The target is the peptidase propeptide and YPEB domain-containing protein from Oceanospirillales.

Target sequence: MKIRFAFLVMAVGMINQACAGSDITDAQVREWVAEGRIMSFVDIMAANKSRLDGRLLDLEIEQEDDSIVYEVEVLREDGEVREFHIDAASGSVLKEERDD

Starting antibody Fv, numbered sequentially along each chain: VH: EVQLVQSGAEVKKPGASVKVSCKASGYTFTFYVMHWVRQAPGQGLEWIGYIVNFEGKITYARKFQGRVTMTADTSTSTVYMELSSLRSEDTAVYYCARMGKGLFGGLDYWGQGTLVTVSS VL: DVQVTQSPSSLSASVGDRVTITCRSSQSHVEWIAELFLSWYLHKPGKAPQLLIYEASSRASGVPDRFSGSGSGTDFTLTISSLQPEDFATYYCQQGFSEPYTFGQGTKVEIK

Computed backbone of the complex, before any changes:
């Protein structure tokens, strides 16, 4: 499976500026995780194991106002594609939708 | 129970084409991505590309672009890799390999390999 | 292209030895998840490669616990805590975050 990292995991440089609205760097994410401000994506996956079960198609991290959000797209074994918005600080799923 | 069974060895002349098959069983074929990897004599592993079985999307390493074609037949759970305009340096063992779950779950199951020999 | 370079290219060891192999990627566009794309394989002549470690540190099904992986960013390590006779083989790392999904050049572990 190809993960679209040029678009998905790029918080800097490869993300269309009109889409992201902010620049989140690798160093910034690592710093926020080390400070305990956000959970690492590995911990997010563990906390949401049943909802994120499947093949990861897309991953983004976005800053939305005062919140940091992981945006995750998953192919389920039943063939449906689901998109999740997950609060990076709490690990709670904020939104889940079918990605037709 | 997961098995990937490849077609038999091939001997080809330079300029010919070869088509290698990989039949999958023991899992939901359309859920997984299939990769192709080769190893020439005395060399390391070389990634060729993958096909996403559920939608037929393909990606090839730039080195093989224009010479390789991958297809999937969901009715027989079989993936094919065809390499054209063969050269002596294409002599290698060719493997199909399934990508595991997760972000990049590694290549968790491999076919037995298909030796392709290109000689004049 | 992202290259991964293994060290050493070969080594000689005895049964029972601790073996360490390193893999360094030339760059990573998103270092905070780079470990999620790093895998390790064992390969013996005449056999298909075998997945040992995926996501830098997760052992594949059926892989003995003497194999462990670690690392983050651009630097990754495979450790065999107590080498067994069946462990004499060539080992490869592979990165999966940037196409082409390149393998390291291999590390041959030979009996001393």
């Amino acid at each position: 499976m190809k993960i679209r990292f040029a678009f998905l995991v790029m918080a800097v440089g490869m993300i269309n500026q009109a889409c992201a609205g902010s620049d989140i760097t690798d160093a910034q994410v690592r710093e926020w995780v080390a400070e305990g401000r956000i959970m690492s994506f590995v911990d997010i996956m563990a906390a949401n194991k049943s909802r994120l079960d499947g093949r990861l198609l897309d991953l983004e991290i976005e800053q939305e106002d005062d919140s940091i959000v992981y945006e995750v797209e998953v192919l389920r074994e039943d063939g449906e594609v689901r998109e999740f918005h997950i609060d990076a600080a709490s690990g709670s799923v904020l939104k889940e939708e079918r990605d037709d | 129970e997961v098995q990937l069974v490849q077609s038999g060895a091939e001997v080809k002349k330079p300029g010919a084409s070869v088509k290698v098959s990989c039949k999958a069983s023991g899992y939901t074929f359309t859920f997984y991505v299939m990769h192709w990897v080769r190893q020439a004599p005395g060399q390391g592993l070389e990634w060729i590309g993958y096909i996403v079985n559920f939608e037929g999307k393909i990606t090839y390493a730039r080195k093989f672009q224009g010479r390789v074609t991958m297809t999937a037949d969901t009715s027989t759970s079989t993936v094919y890799m065809e390499l054209s305009s063969l050269r002596s340096e294409d002599t290698a063992v060719y493997y199909c390999a399934r990508m595991g779950k997760g972000l990049f779950g590694g290549l968790d199951y491999w076919g037995q390999g298909t030796l392709v020999t290109v000689s004049s | 292209d992202v290259q991964v370079t293994q060290s050493p290219s070969s080594l000689s060891a005895s049964v029972g030895d601790r073996v360490t192999i390193t893999c360094r990627s030339s760059q990573s566009h998103v270092e905070w998840i780079a470990e999620l794309f790093l895998s390790w394989y064992l390969h013996k002549p005449g056999k298909a490669p075998q997945l040992l470690i995926y996501e830098a540190s997760s052992r594949a099904s059926g892989v003995p616990d003497r194999f462990s992986g670690s690392g983050s960013g651009t630097d990754f390590t495979l450790t065999i805590s107590s080498l067994q006779p069946e462990d004499f083989a060539t080992y490869y790392c592979q990165q999966g975050f940037s196409e082409p999904y390149t393998f390291g050049q291999g590390t041959k572990v030979e009996i001393k």

All structures and outcomes here are computed predictions of the interface, not measurements.

Step 1 swaps T to H at heavy position 28 and G to E at heavy position 100. The threonine grazes target E77, and the glycine backbone hydrogen-bonds to target R55. The binder with both swaps is predicted to underperform the starting baseline. It has no reliably modelled pose, so contacts cannot show which swap is responsible.

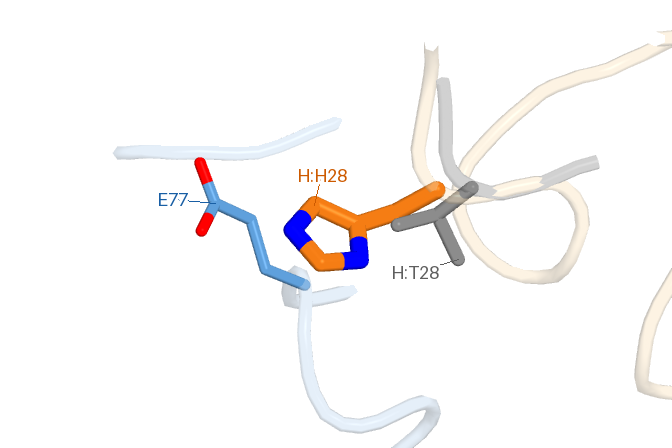
T (gray) to H (orange) at heavy position 28, with target E77 in blue. Only one of the repeated predictions is pictured each time, with dashes for its possible hydrogen bonds; a bond that most other predictions lack is treated as absent in the text.

Step 2 swaps H to Y at light position 29, where histidine brushes target D26. The predicted complex is more stable and becomes the baseline. The tyrosine makes no lasting contact, but the binder shifts: heavy K57 hydrogen-bonds to the target A6 backbone, and light E31 meets target R30. Light W32 reaches target M1 while losing a hydrogen bond to target D26. The benefit is probably indirect.

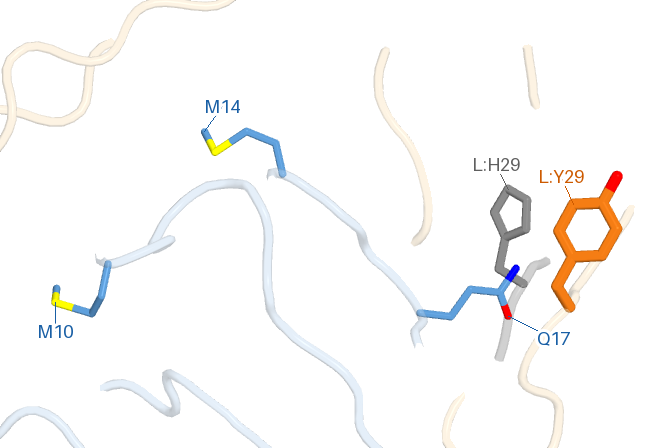
H to Y at light position 29, with target M10, M14 and Q17.

Step 3 swaps Y to W at heavy position 32, where tyrosine skims target R55 and E77. The mutant looks like an improvement in the model and is carried forward. Tryptophan only grazes target E77, while heavy K57 gains contact with target F7. The local contacts offer little explanation.

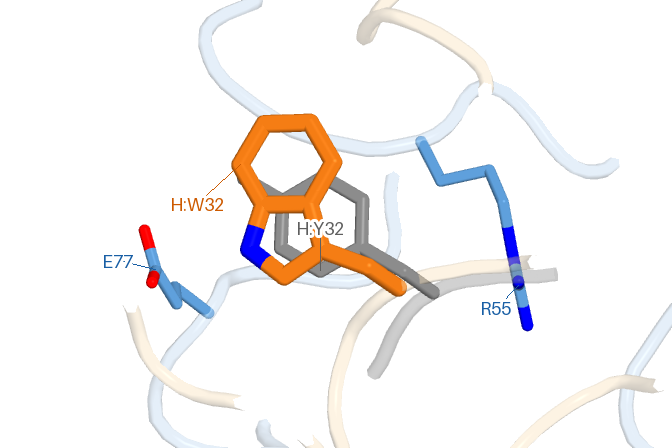
Y to W at heavy position 32, with target R55 and E77.

Step 4 swaps V to D at heavy position 52, where valine rests against target F7. This binder is predicted to outbind the baseline and replaces it. Aspartate forms a salt bridge with target R55, and the pose shifts, separating heavy K57 from target A6 and F7, and heavy L103 from target F5. Pairing with the arginine's positive charge apparently outweighs those losses.

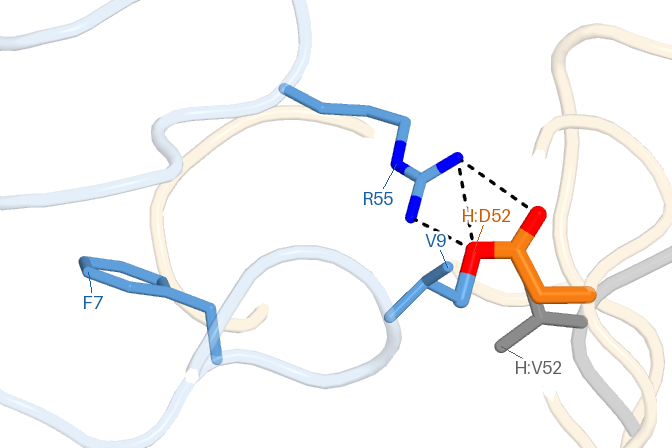
V to D at heavy position 52, with target F7, V9 and R55.

Step 5 swaps W back to Y at heavy position 32, where tryptophan just reaches target E77. The modelled complex is about equally stable, so the baseline keeps tryptophan. The pose shifts, but tyrosine also only grazes E77, suggesting that ring size matters little in this background.

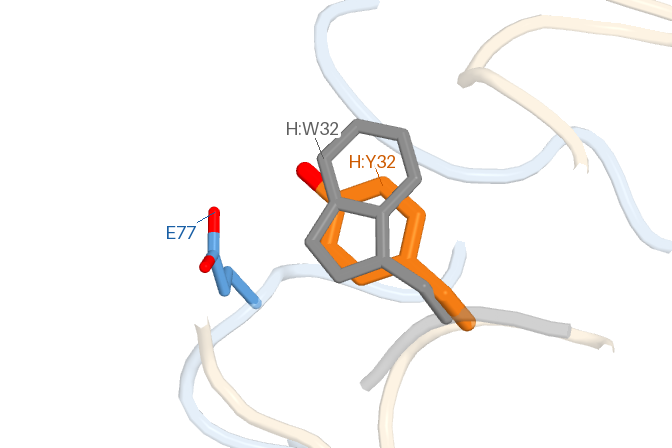
W to Y at heavy position 32, with target E77.

Step 6 combines F to V at heavy position 31 with W to Y at heavy position 32. The phenylalanine lies against target G54, R55, L75, R76 and E77, with a backbone hydrogen bond to R55, and the tryptophan brushes E77. In the prediction, the double mutant looks like an improvement, and it becomes the baseline.

Valine keeps the backbone bond and the contacts with target L75 and E77. In a shifted pose, heavy Y32 and T28 hydrogen-bond to E77, which loses its salt bridge with heavy K101, and heavy F54 reaches target V81. Since tyrosine alone makes little difference, the smaller residue at heavy position 31 probably lets the loop settle around E77.

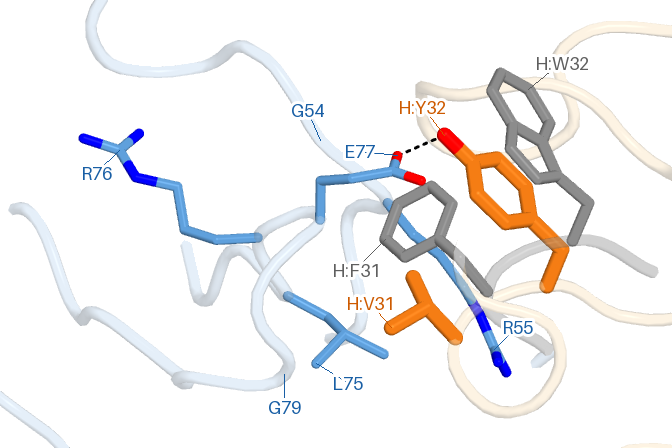
F to V and W to Y at heavy positions 31 and 32, with target R55, L75 and E77.

Step 7 swaps G to Y at heavy position 102 and Y to R at light position 101. The glycine makes backbone-to-backbone hydrogen bonds with target G54 and L56, and light Y101 skims target M1. The binder is predicted to underperform the baseline. Heavy Y102 loses those bonds and light R101 finds no steady partner, although heavy L103 gains a backbone bond to target L56. Disturbed backbone pairing is a plausible cause, but either swap could contribute.

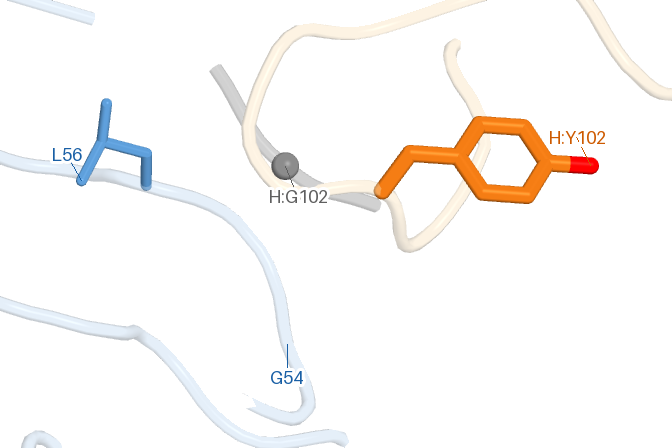
G to Y at heavy position 102, with target G54 and L56.

Step 8 swaps L to V at heavy position 103, where leucine sits against target L56 and L59. Predicted stability is about the same, and the baseline stands. Valine touches target M1, M45 and L56, apparently trading one set of hydrophobic contacts for a comparable one.

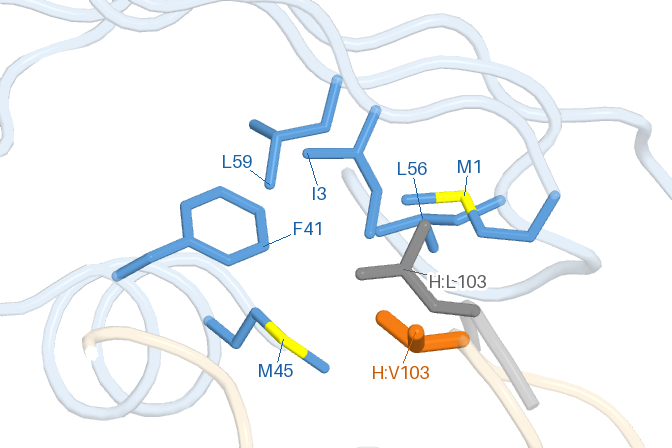
L to V at heavy position 103, with target M1, M45, L56 and L59.

Step 9 swaps T to Y at heavy position 28, where threonine contacts target E77 and hydrogen-bonds to it through both backbone and side chain. The modelled mutant looks like a wash and is set aside. Tyrosine lies against E77 without those bonds, so its broader surface may compensate.

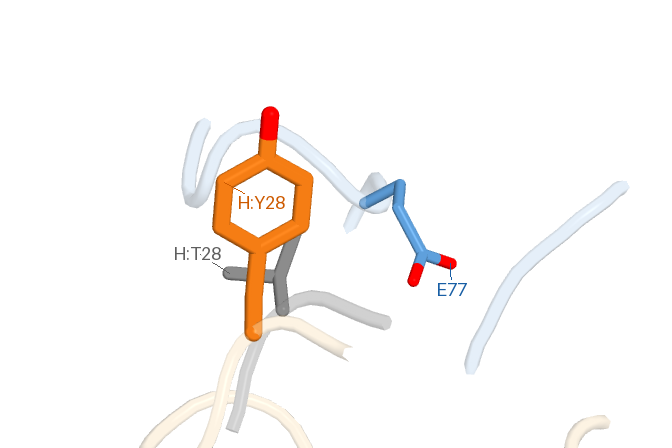
T to Y at heavy position 28, with target E77.

Step 10 swaps G to A at heavy position 102 and V to I at light position 30. The glycine pairs with the backbone of target G54 and L56, and the valine touches target F5. Predicted binding falls far below the baseline. The pose shifts, alanine merely brushes G54 and L56, and isoleucine grazes target D26. Heavy E55 also loses its salt bridge to target R55. Even a methyl group may obstruct backbone pairing, though this step cannot separate the swaps.

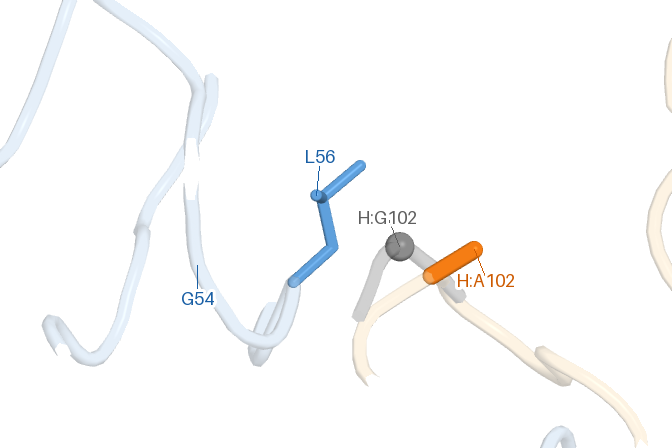
G to A at heavy position 102, with target G54 and L56.

Step 11 swaps G to W at heavy position 102, the backbone partner of target G54 and L56. The predicted complex is much less stable. In a shifted pose, tryptophan contacts target M45, L52, D53, L56 and V74 and hydrogen-bonds to the backbone of L52 and G54. These additions apparently cannot make up for the original pairing and for contacts lost elsewhere, including light W32 with target I61.

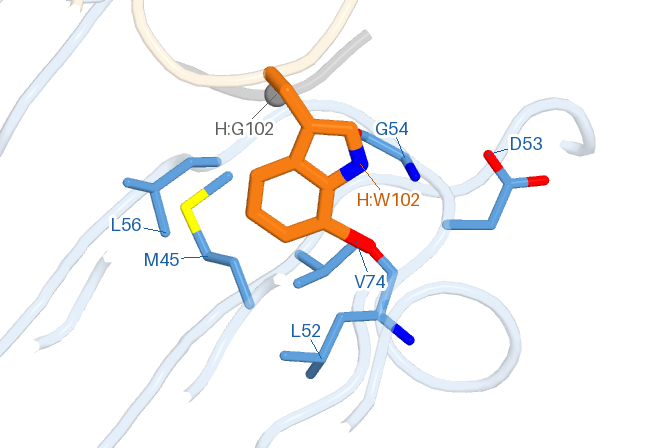
G to W at heavy position 102, with target M45, L52, G54 and L56.

Step 12 swaps G to S at heavy position 102, again replacing the residue bonded to target G54 and L56. In the model, this mutant looks like a large step backward. Serine only skims target G54 and R55, while heavy K101 and L103 form backbone bonds instead. That so small a side chain costs so much suggests the loop needs glycine's compactness or its unusual backbone angles.

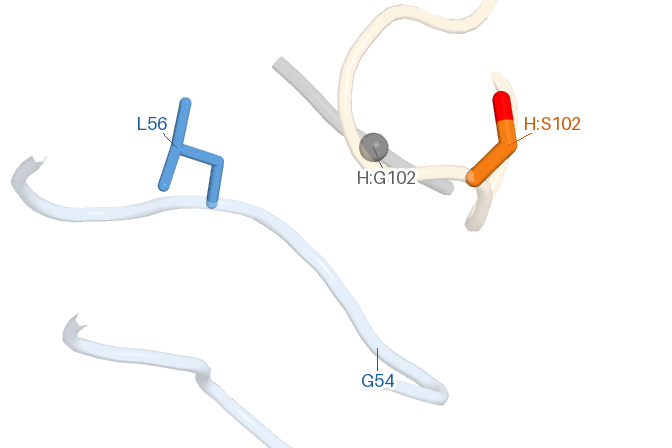
G to S at heavy position 102, with target G54 and L56.

Step 13 swaps F to Y at heavy position 104, where phenylalanine leans on target M1. The binder is predicted to match the baseline, which is retained. Tyrosine holds no consistent contact, so the touch on M1 probably contributes little.

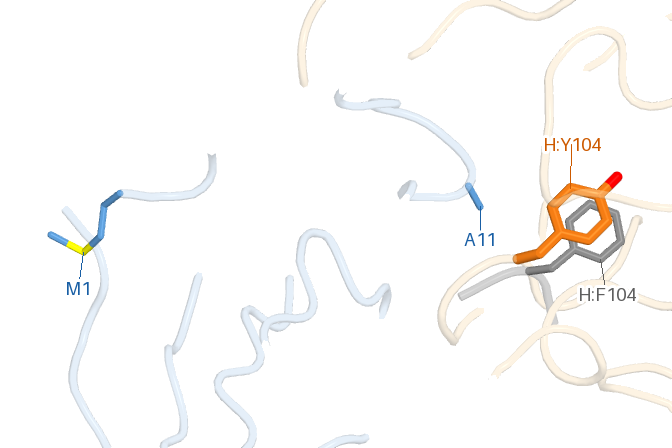
F to Y at heavy position 104, with target M1 and A11.

Step 14 swaps V to W at heavy position 33, where valine lightly touches target R55. Following the swap, the modelled complex is less stable. Tryptophan presses against target M1 and R55, and the salt bridge from heavy E55 to R55 disappears. The large ring likely disrupts charge pairing around the arginine.

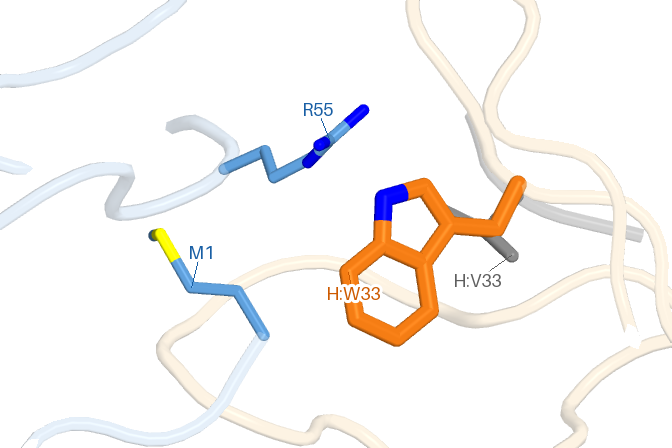
V to W at heavy position 33, with target M1 and R55.

Step 15 swaps V to L at light position 30, where valine contacts target F5. The prediction looks like a wash, and valine stays. Leucine meets target I3 instead, probably an equivalent hydrophobic partner.

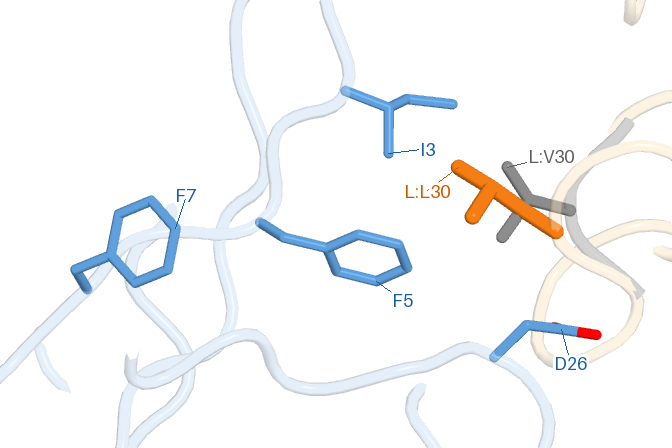
V to L at light position 30, with target I3, F5, F7 and D26.

Step 16 swaps Y to F at heavy position 27, where tyrosine grazes target E77. Predicted binding matches the baseline, which is unchanged. Phenylalanine makes the same marginal contact, so the hydroxyl appears dispensable.

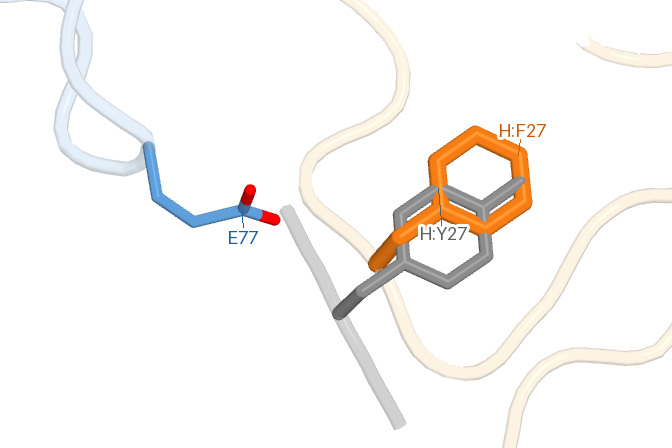
Y to F at heavy position 27, with target E77.

Step 17 swaps F to Y at heavy position 104 and Y to M at light position 29. Heavy F104 touches target M1, while light Y29 has no steady partner. The computed complex is about equally stable, and neither swap is kept. Neither new residue holds a target contact, though heavy M99 now meets target R55. Both positions seem tolerant of these replacements.

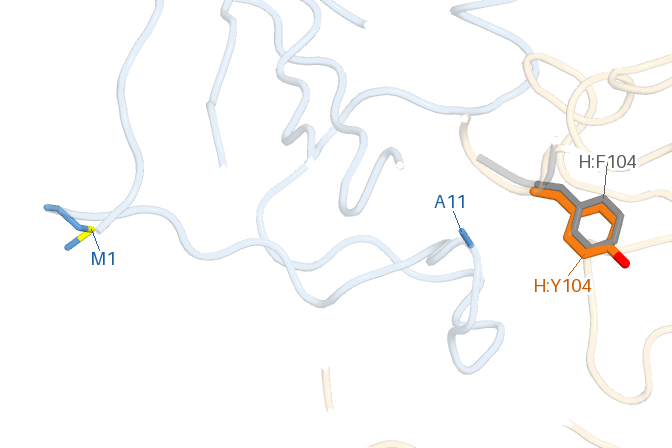
F to Y at heavy position 104, with target M1 and A11.

The best design comes from step 6 and is predicted to bind far better than the start, with a confidently modelled interface. It carries H to Y at light position 29, F to V at heavy position 31 and V to D at heavy position 52.

Its sequence is: VH: EVQLVQSGAEVKKPGASVKVSCKASGYTFTVYVMHWVRQAPGQGLEWIGYIDNFEGKITYARKFQGRVTMTADTSTSTVYMELSSLRSEDTAVYYCARMGKGLFGGLDYWGQGTLVTVSS VL: DVQVTQSPSSLSASVGDRVTITCRSSQSYVEWIAELFLSWYLHKPGKAPQLLIYEASSRASGVPDRFSGSGSGTDFTLTISSLQPEDFATYYCQQGFSEPYTFGQGTKVEIK

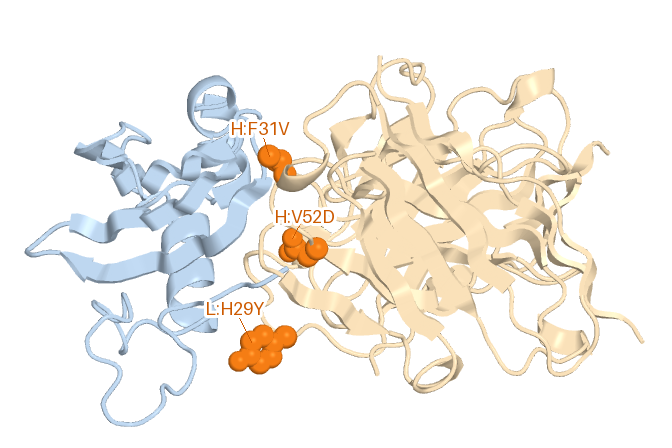
The whole final complex, with the target pale blue, the binder pale orange and side chains that differ from the start as orange spheres.

Against this target, the predictions favor glycine at heavy position 102, paired with the backbone of target G54 and L56, and acidic side chains at heavy positions 52 and 55, facing target R55. They also favor a compact residue at heavy position 31, with heavy T28 and Y32 engaging target E77, although tyrosine serves equally at position 28. Light position 29 does better with tyrosine than histidine, apparently indirectly.

Hydrophobic side chains carry much of the remaining modelled interface. Light W32 lies against target V29, F41, L59, I61 and Y70, light L36 against target F41, V42 and M45, and heavy F54 against target L57, L75 and V81, though no swap tests these three. Heavy positions 27, 103 and 104 and light position 30 accept conservative swaps without predicted gain. The predictions disfavor a side chain at heavy position 102 or a bulky ring at heavy position 33, where added contact comes at the expense of backbone hydrogen bonds or a salt bridge.